# A nanobody interface with the nitrogen assimilation regulatory protein Nac

The target was a 75-residue sequence from Nac, the bacterial nitrogen assimilation regulatory protein. Its modelled binding site was mostly helical and brought together both ends of the chain and a short stretch from the middle.

Target sequence: MNFRRLKYFVKIVDIGSLTQAAEVLHIAQPALSQQVATLEGELNQQLLIRTKRGVTPTDAGKILYTHARGHFTSV

Starting binder, a 116-residue nanobody (VHH): EVQLVESGGGLVQAGGSLRLFCAASGFSVSDYLIAWLRQAPGKRREWVALIFRSGFILYADSVKDRFTISRDNAKNTVSLQMNSLKPEDTAIYFCARGGEDDYDLWGQGTQVTVSS

In silico complex, binder last:
């Protein structure tokens, strides 16, 4: 588990857009998308749903977001 | 001084069980994400299990249903119960504290050897 990857996931959920999150994080959108895919593979869980309106978390993604966000806000 | 110290490693036969302990000093385990990682000979270090501050737990797919991470706030420890051990579980096991972008504190590691 890479904490940078987990932090990227939290940022994507906060913003609701892969493209905008990639801009904020100063990385290419395909690289950001690959980081999410790797995280999903590590957990064997789909975490995000892409829609016409942007990106929303799955049920597993919502649970992970809640607990991971708490890690980054207390440091 | 902040530190993590692993213990409980050893030699065990396949199918056996072993319990690892990670003792923290200088900080509370309840205030941080704590993880177990392992490194087998000639391989990259890989994540095994973690417990968030909230108590939420994640496992790597390769150890799911065989390993159990738990936290004892009174003893200031995190433990890893390893059941149904396989030769591929042979590695040095490390506990680590989650920092902002990466693990920011590591133990020295404890060797686990699973014989066939």
């Amino acid at each position: 588990m890479n904490f940078r990857r987990l932090k990227y996931f939290v940022k994507i959920v906060d913003i609701g857009s892969l493209t905008q999150a990639a801009e904020v994080l100063h990385i290419a959108q395909p690289a950001l998308s690959q980081q999410v895919a790797t995280l999903e593979g590590e957990l064997n869980q789909q975490l995000l749903i892409r829609t016409k309106r942007g990106v929303t978390p799955t049920d597993a993604g919502k649970i992970l977001y809640t607990h991971a966000r708490g890690h980054f806000t207390s440091v | 001084e902040v530190q993590l110290v692993e213990s409980g490693g050893g030699l065990v036969q396949a199918g056996g069980s072993l319990r690892l302990f990670c003792a923290a000093s200088g900080f509370s385990v309840s205030d941080y994400l704590i993880a177990w990682l392992r490194q087998a000979p000639g391989k990259r270090r890989e994540w095994v299990a973690l417990i968030f501050r909230s108590g939420f737990i994640l496992y790597a797919d390769s150890v799911k249903d065989r390993f159990t991470i738990s936290r004892d706030n009174a003893k200031n420890t995190v433990s890893l119960q390893m059941n149904s051990l396989k030769p591929e579980d042979t590695a040095i096991y490390f506990c680590a504290r989650g920092g902002e972008d990466d693990y920011d504190l590591w133990g020295q590691g404890t060797q686990v050897t699973v014989s066939s």

All structures and outcomes here were computed predictions, and none was measured. A script chose the changes and applied each pair to the best design so far. Residues are numbered sequentially along each chain, not by an antibody scheme.

## The three CDR loops against the target

Adding D101Y and Y103W to the starting binder was predicted to make binding much weaker. In CDR3, Asp101 had formed a salt bridge with target Lys7, while Tyr103 had rested against target Phe3 and hydrogen bonded to the backbone of target Met1. The variant could not be placed reliably on the target. Lost charge at one position or a bulkier ring at the other could have been responsible, and neither change was kept.

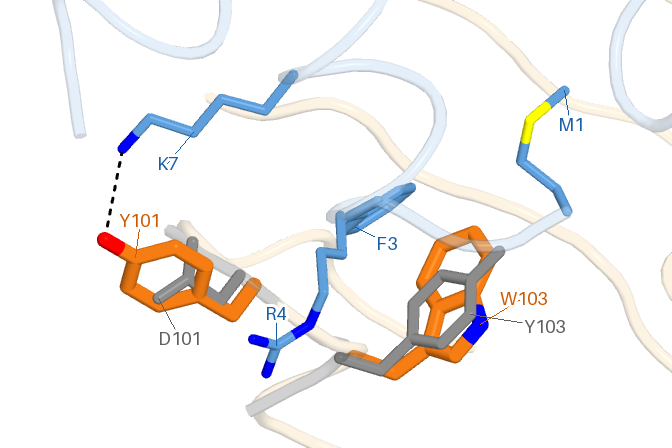
D101Y and Y103W beside target Met1, Phe3, Arg4 and Lys7, with old side chains in gray, new ones in orange and target residues in blue. Each close-up shows one of several predicted models, with close polar atoms joined by dashes; a bond that most other predictions lack is treated as absent in the text.

F52Y with S54N was likely a large setback. In CDR2, Phe52 had sat among target Leu6, Leu64, His67 and Ala68, and Ser54 had hydrogen bonded to His67. No dependable complex emerged for the variant. A tyrosine hydroxyl may have been hard to bury in that mostly nonpolar pocket, though the longer asparagine could also have interfered. The starting design stayed in place.

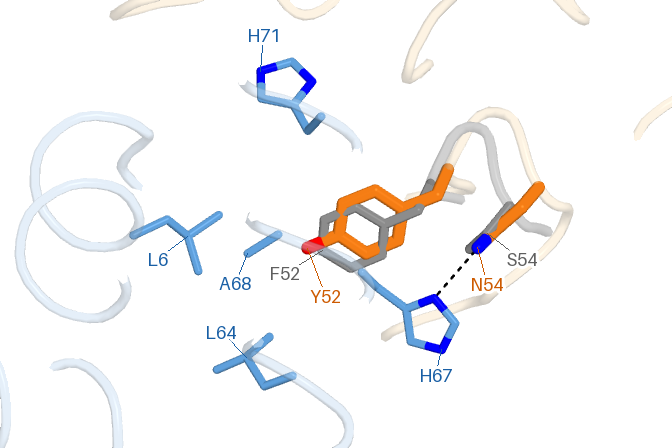
F52Y and S54N with target Leu6, Leu64, His67, Ala68 and His71.

L33D and I34M in the binder strengthened predicted binding to the target. Leu33, in CDR1, had lain against target Phe3 and His71. Asp33 kept that packing and added a hydrogen bond to His71, whose ring nitrogens are suitable partners for a carboxylate. Position 34 had no lasting contact with the target before or after.

Elsewhere, binder Arg53 exchanged its hydrogen bond to the target Gly70 backbone for one to His71, and framework Asp61 gained a backbone hydrogen bond with target Glu42. Binder Leu50 and Ser54 lost their packing against target Met1 and His67, respectively. The polar bonds around His71 offered a plausible explanation, although an indirect effect of Met34 could not be excluded. Both changes were carried forward.

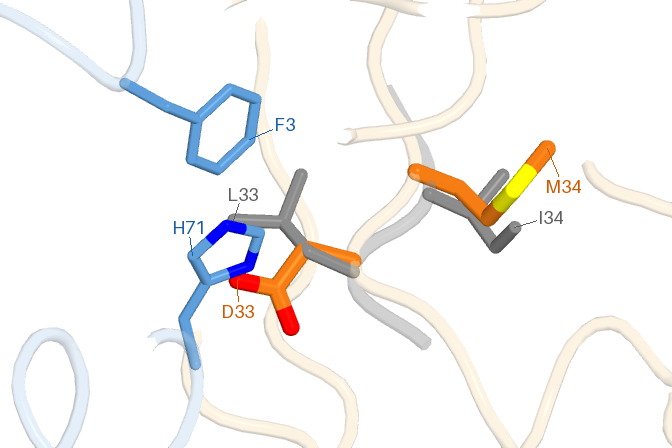
L33D and I34M with target Phe3 and His71.

## The surface around target Met1, Phe3 and Leu43

For L58I with Y103F, predicted affinity fell far below that of the best design so far. In CDR2, Ile58 still touched target Leu43 as leucine had, and binder Phe103 still met target Phe3. Without the tyrosine hydroxyl, however, the hydrogen bond to the target Met1 backbone was gone. That loss was the most visible explanation, but the different branching of isoleucine may also have mattered. The pair was dropped.

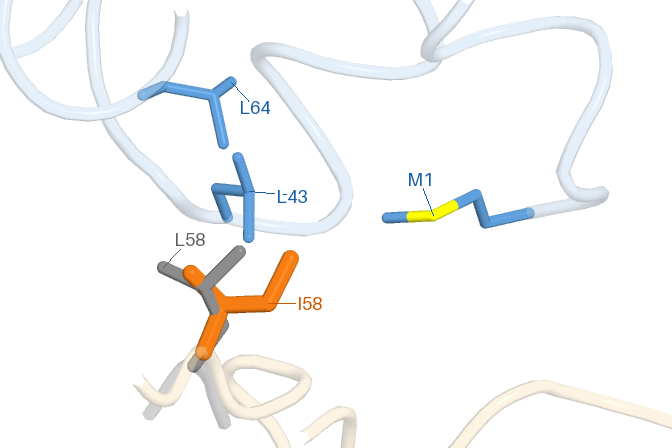
L58I near target Met1, Leu43 and Leu64.

According to the structural model, D33T with Y103I decreased binding. Binder Thr33 kept the hydrogen bond to target His71 and the contact with Phe3, but no longer packed against the histidine, and binder Arg53 lost its own bond to His71. Ile103 reached Phe3 but had no side-chain donor for the target Met1 backbone. The cost could have arisen at either position, and neither change was retained.

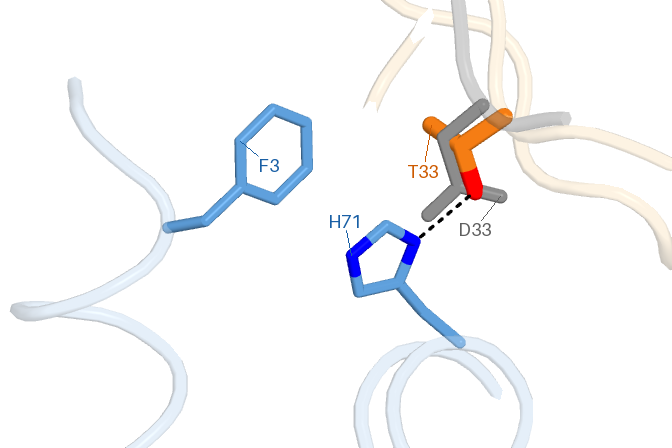
D33T beside target Phe3 and His71.

Adding S54I and Y103F was expected to make binding much weaker. The changes removed the hydroxyls through which binder Ser54 had bonded to target His67 and binder Tyr103 to the target Met1 backbone. The variant had no reliable placement and was set aside. Both variants containing Phe103 had thus fared badly, which suggested, without isolating the effect, that an aromatic ring alone was insufficient there.

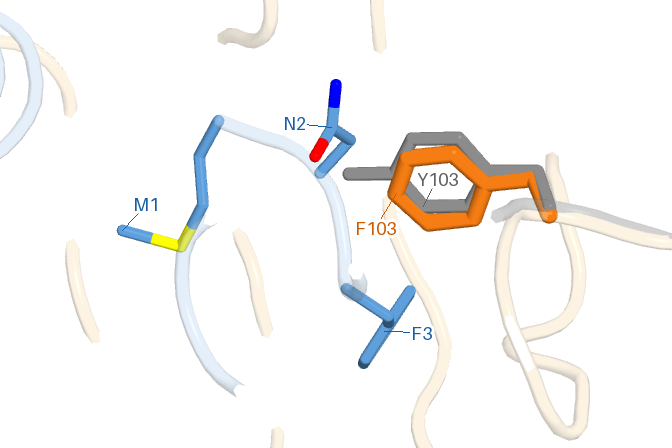
Y103F, laid onto the earlier design's pose, with target Met1, Asn2 and Phe3.

G98R with D102Y was likely a major setback. Both CDR3 positions had been marginal contacts, with Gly98 grazing target Phe3 and His71, and Asp102 grazing target Asn2 and Phe3. The variant's position on the target was uncertain, so no new contacts could explain the result. The large side chains may have crowded the interface or reshaped the loop, and they were not kept.

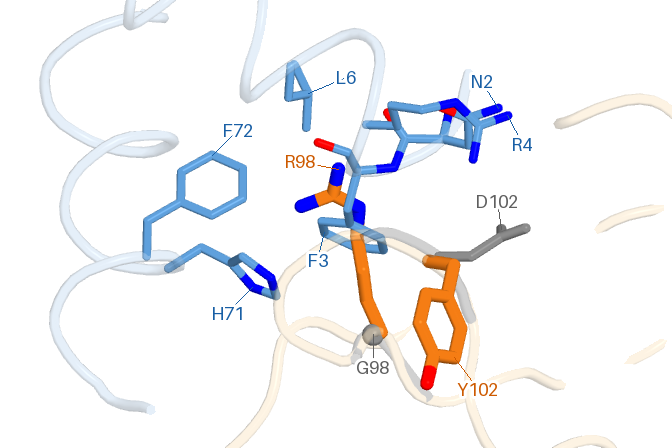
G98R and D102Y, laid onto the earlier design's pose, near target Asn2, Phe3, Arg4 and His71.

L58D and Y103H in the binder greatly weakened predicted binding, and the variant was discarded without a trustworthy complex to inspect. Aspartate put a charge where binder Leu58 had made a hydrophobic contact with target Leu43. Histidine, being shorter than tyrosine, may have been unable to reach the target Met1 backbone while covering Phe3. Either could have accounted for the loss.

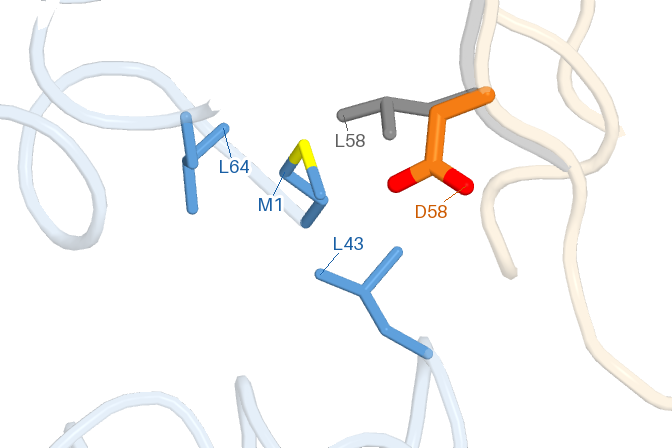
L58D, laid onto the earlier design's pose, with target Met1, Leu43 and Leu64.

## CDR3 and the flanks of CDR2

For E100D with D102G, computed affinity dropped sharply. In the best design so far, binder Glu100 only brushed target Phe3, His71 and Phe72, and Asp102 was similarly peripheral, so the contacts did not explain the result. A shorter side chain and a flexible glycine might have unsettled CDR3. The variant found no convincing position and was not retained.

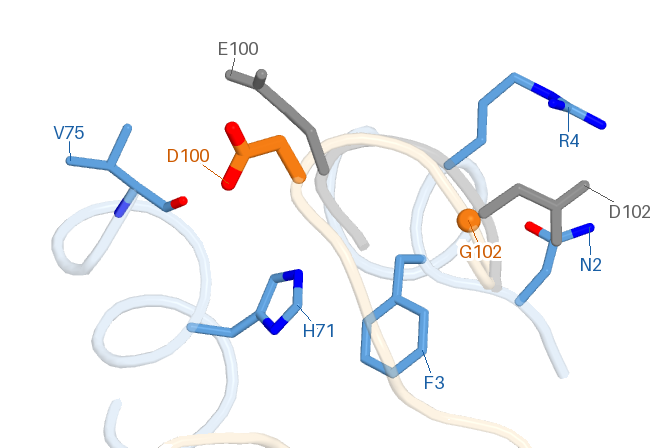
E100D and D102G, laid onto the earlier design's pose, near target Asn2, Phe3, Arg4, His71 and Val75.

According to the structural model, F56Y with G98A increased binding. Tyr56, in CDR2, lay against target Ile63 and His67 just as phenylalanine had. Ala98 added a methyl group that turned a glancing approach to target Phe3 into a packing contact.

Binder Leu50 also regained target Met1, and binder Glu100 formed a salt bridge with target Lys7 and a backbone hydrogen bond to His71. In exchange, binder Asp33 left Phe3, and Asp101 lost a backbone hydrogen bond with target Arg4. Alanine may have filled a small gap and steadied CDR3, but its share could not be separated from that of Tyr56. Both joined Asp33 and Met34 in the best design so far.

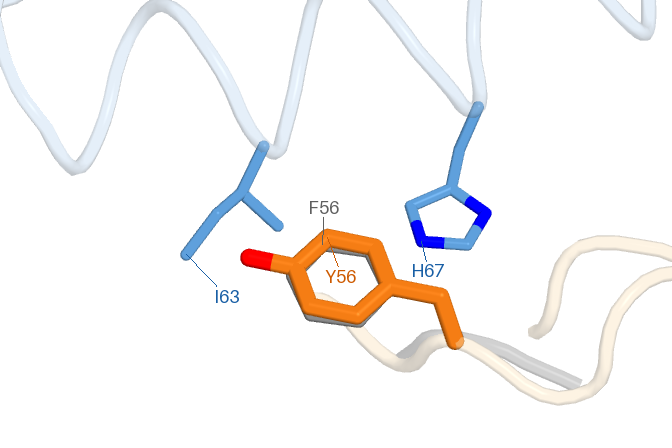
F56Y beside target Ile63 and His67.

Adding L50Y and L58A was predicted to make binding far weaker. These CDR2 leucines had covered a hydrophobic patch, Leu50 on target Met1 and Phe3, and Leu58 on target Leu43. No reliable arrangement was found afterwards. Tyrosine may have been too large for one spot and alanine too small for the other, and both leucines stayed.

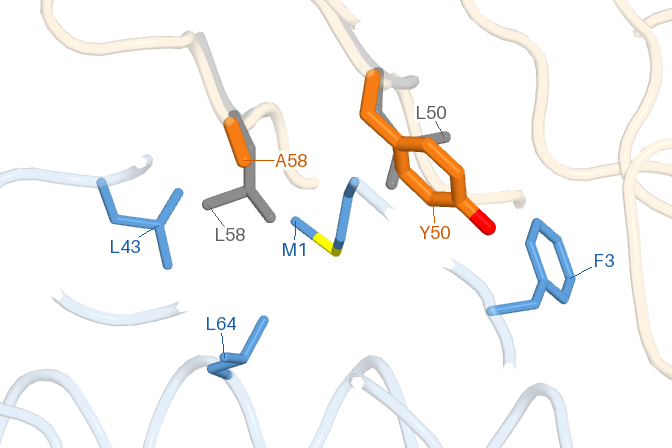
L50Y and L58A with target Met1, Phe3, Leu43 and Leu64.

L50I with D101N was likely a setback. Binder Ile50 held on to target Phe3 but lost Met1, while Asn101 replaced the salt bridge to target Lys7 with a hydrogen bond from a neutral amide. Each conservative change therefore preserved only part of the earlier interaction, which plausibly explained the decline. Neither was carried forward.

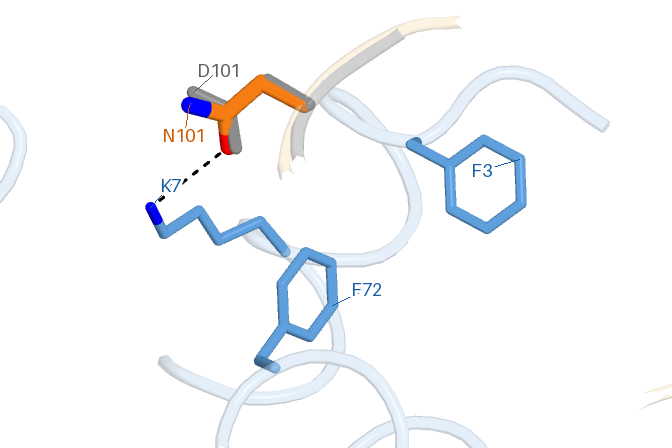
D101N with target Phe3, Lys7 and Phe72.

## The target's His71 helix and the neighbouring N terminus

D33L and Y56F in the binder, both returns to starting residues, weakened modelled binding. Leu33 touched target Phe3 and His71 but could not hydrogen bond to the histidine, whereas Phe56 kept the same partners as tyrosine. Binder Arg53 recovered its bond to the target Gly70 backbone, but Leu50 left Phe3, and the backbone bonds from binder Asp61 to target Glu42 and from binder Glu100 to His71 disappeared. The contacts pointed more toward position 33 than 56, and the variant was dropped.

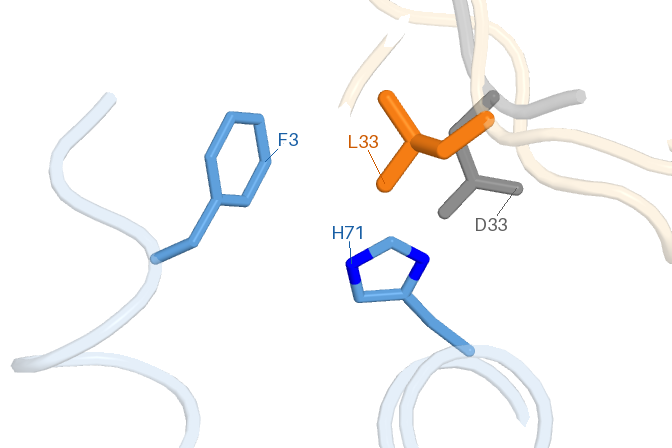
D33L beside target Phe3 and His71.

For S54H with E100S, predicted affinity was lower. Binder His54 made no stable contact in place of the serine's hydrogen bond to target His67. Ser100 retained the backbone bond to target His71 but gave up the salt bridge to Lys7. Binder Leu50 and Phe52 also lost target Met1 and Leu6, respectively, suggesting a wider loosening of the fit. The changes were not kept.

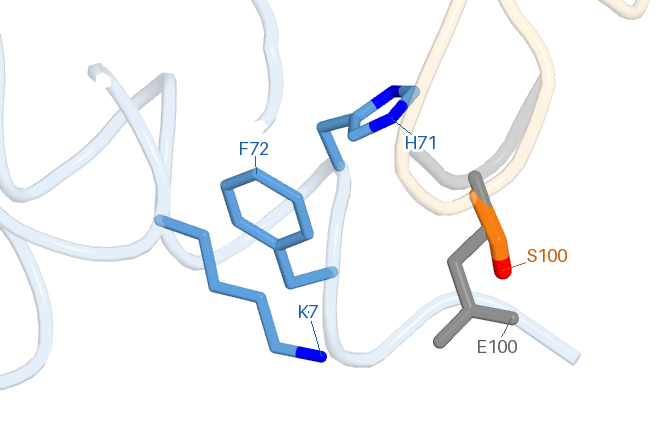
E100S with target Lys7, His71 and Phe72.

According to the structural model, L50F with Y103E decreased binding severely. Phenylalanine added bulk where binder Leu50 had fitted against target Met1 and Phe3. Glutamate removed the ring of Tyr103 and, when charged, could not replace its hydroxyl as a hydrogen bond donor. These reasons remained inferences because the variant could not be positioned with confidence, and it was set aside.

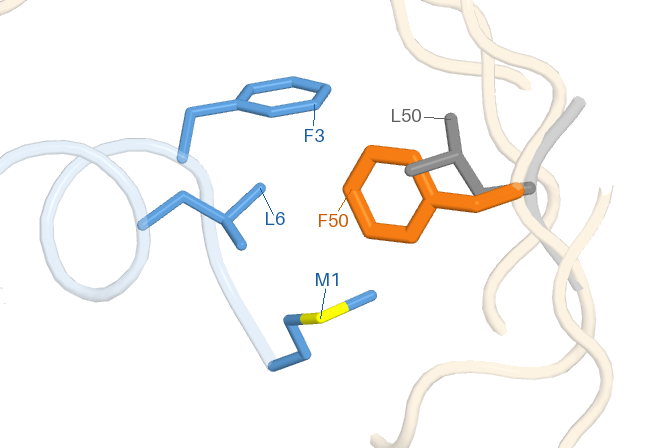
L50F near target Met1, Phe3 and Leu6.

Adding R53T and Y56F was expected to make binding weaker. Arg53, in CDR2, had hydrogen bonded to target Ser74, whereas the short threonine had no persistent partner. Binder Phe56 still lay on target Ile63 and His67. Lost reach at position 53 was a reasonable explanation, though a role for the Tyr56 hydroxyl remained possible. The best design so far was unchanged.

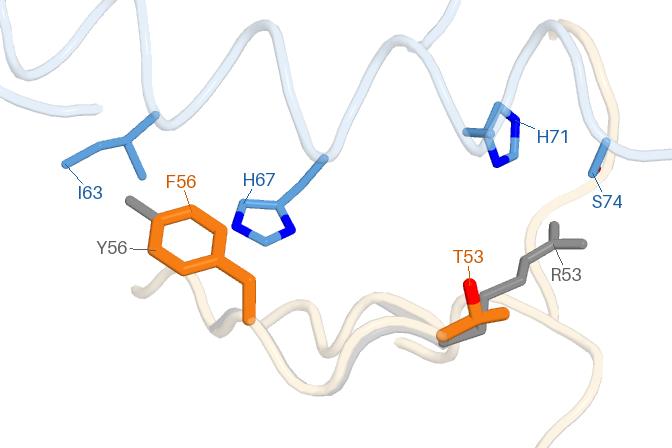
Y56F and R53T with target Ile63, His67, His71 and Ser74.

E100R with D101G was likely a large setback. Both acidic binder residues had formed salt bridges with target Lys7. The variant removed those charges, introduced a positive one near the lysine and added a flexible glycine. It gave no dependable complex, possibly because Lys7 was left without an acidic partner, and was discarded.

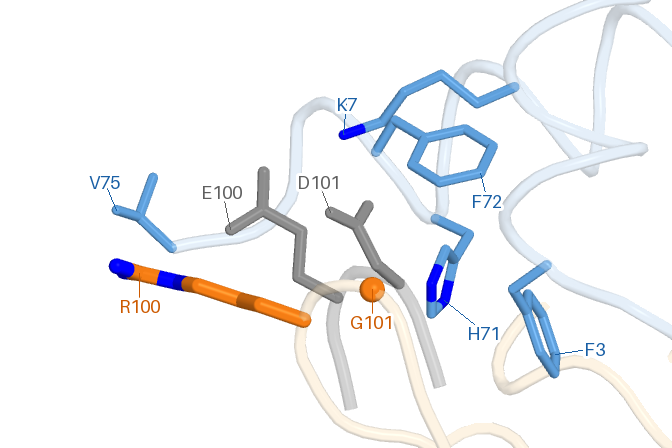
D101G and E100R, laid onto the earlier design's pose, with target Phe3, Lys7, His71, Phe72 and Val75.

D33L and A98G in the binder weakened predicted binding. Leu33 again gained target Phe3 at the expense of the hydrogen bond to His71, and Gly98 only skimmed those residues. Binder Arg53 regained the target Gly70 backbone, while Leu50 lost Phe3 and Glu100 lost its backbone bond to His71. The same shifts had accompanied the earlier D33L variant, which supported a role for Asp33, though it was never changed alone. Asp33 and Ala98 stayed.

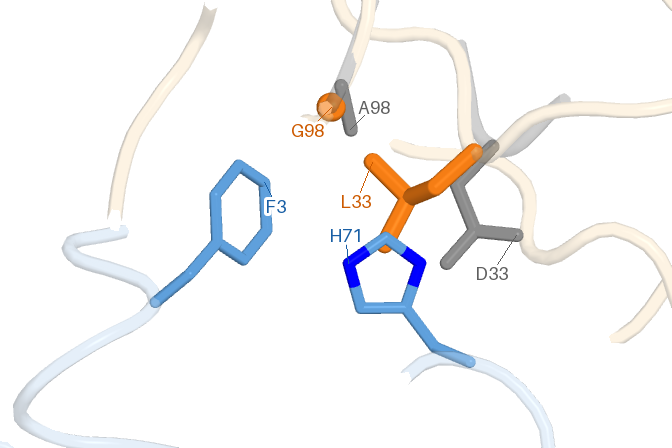
D33L and A98G beside target Phe3 and His71.

For R53F with E100R, predicted affinity improved. Binder Phe53 exchanged the hydrogen bond to target Ser74 for packing against Gly70 and Ser74, small residues that can leave room for a flat ring on a helix surface. Binder Arg100 lost the salt bridge and brought a like charge close to target Lys7. However, it kept the backbone bond to His71, lay against target Phe72 and hydrogen bonded to that residue's backbone.

The new contacts apparently outweighed any repulsion. Unlike the earlier E100R variant, this one also retained Asp101 as a partner for Lys7, which may have made the arginine tolerable. Neither change could be credited alone, and both were kept.

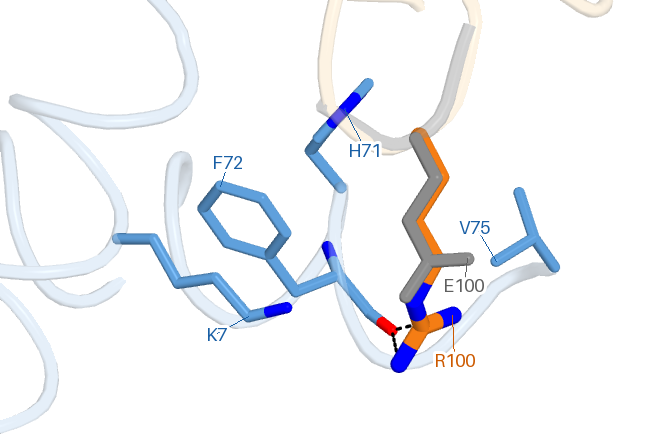
E100R with target Lys7, His71, Phe72 and Val75.

## The whole interface

That variant was the best overall and was predicted to be far better than the starting design. It carried L33D, I34M, R53F, F56Y, G98A and E100R.

Final sequence: EVQLVESGGGLVQAGGSLRLFCAASGFSVSDYDMAWLRQAPGKRREWVALIFFSGYILYADSVKDRFTISRDNAKNTVSLQMNSLKPEDTAIYFCARAGRDDYDLWGQGTQVTVSS

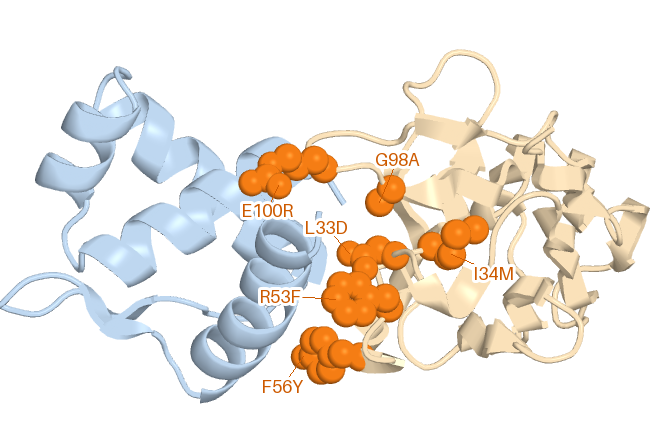
The whole final complex, with the target in pale blue, the binder in pale orange and side chains that differ from the start as orange spheres.

The predictions favored closely fitted hydrophobic side chains across much of the site. Binder Trp47, Leu50 and Leu58 covered the patch formed by target Met1, Phe3 and Leu43, with a small Ala98 beside Phe3. Aromatic rings suited the target's C-terminal helix, with binder Phe52 against Leu64, His67 and nearby Leu6, Phe53 over Gly70 and Ser74, and Tyr56 on Ile63 and His67.

They also favored specific polar partners: binder Asp33 for target His71, a small Ser54 for His67, an acidic Asp101 for Lys7, and Tyr103 for both the Met1 backbone and the Phe3 ring. The CDR3 backbone at positions 99 and 100 bonded to His71, and a long Arg100 reached Phe72 in a design that also had Phe53 and Asp101.

Because changes came in pairs, the evidence on single positions remained tentative. Within that limit, the predictions argued against replacing binder Tyr103, reshaping Leu50 or Leu58, enlarging Ser54, putting bulky residues at 98 and 102, introducing glycine at 101 or 102, or leaving target Lys7 without an acidic partner.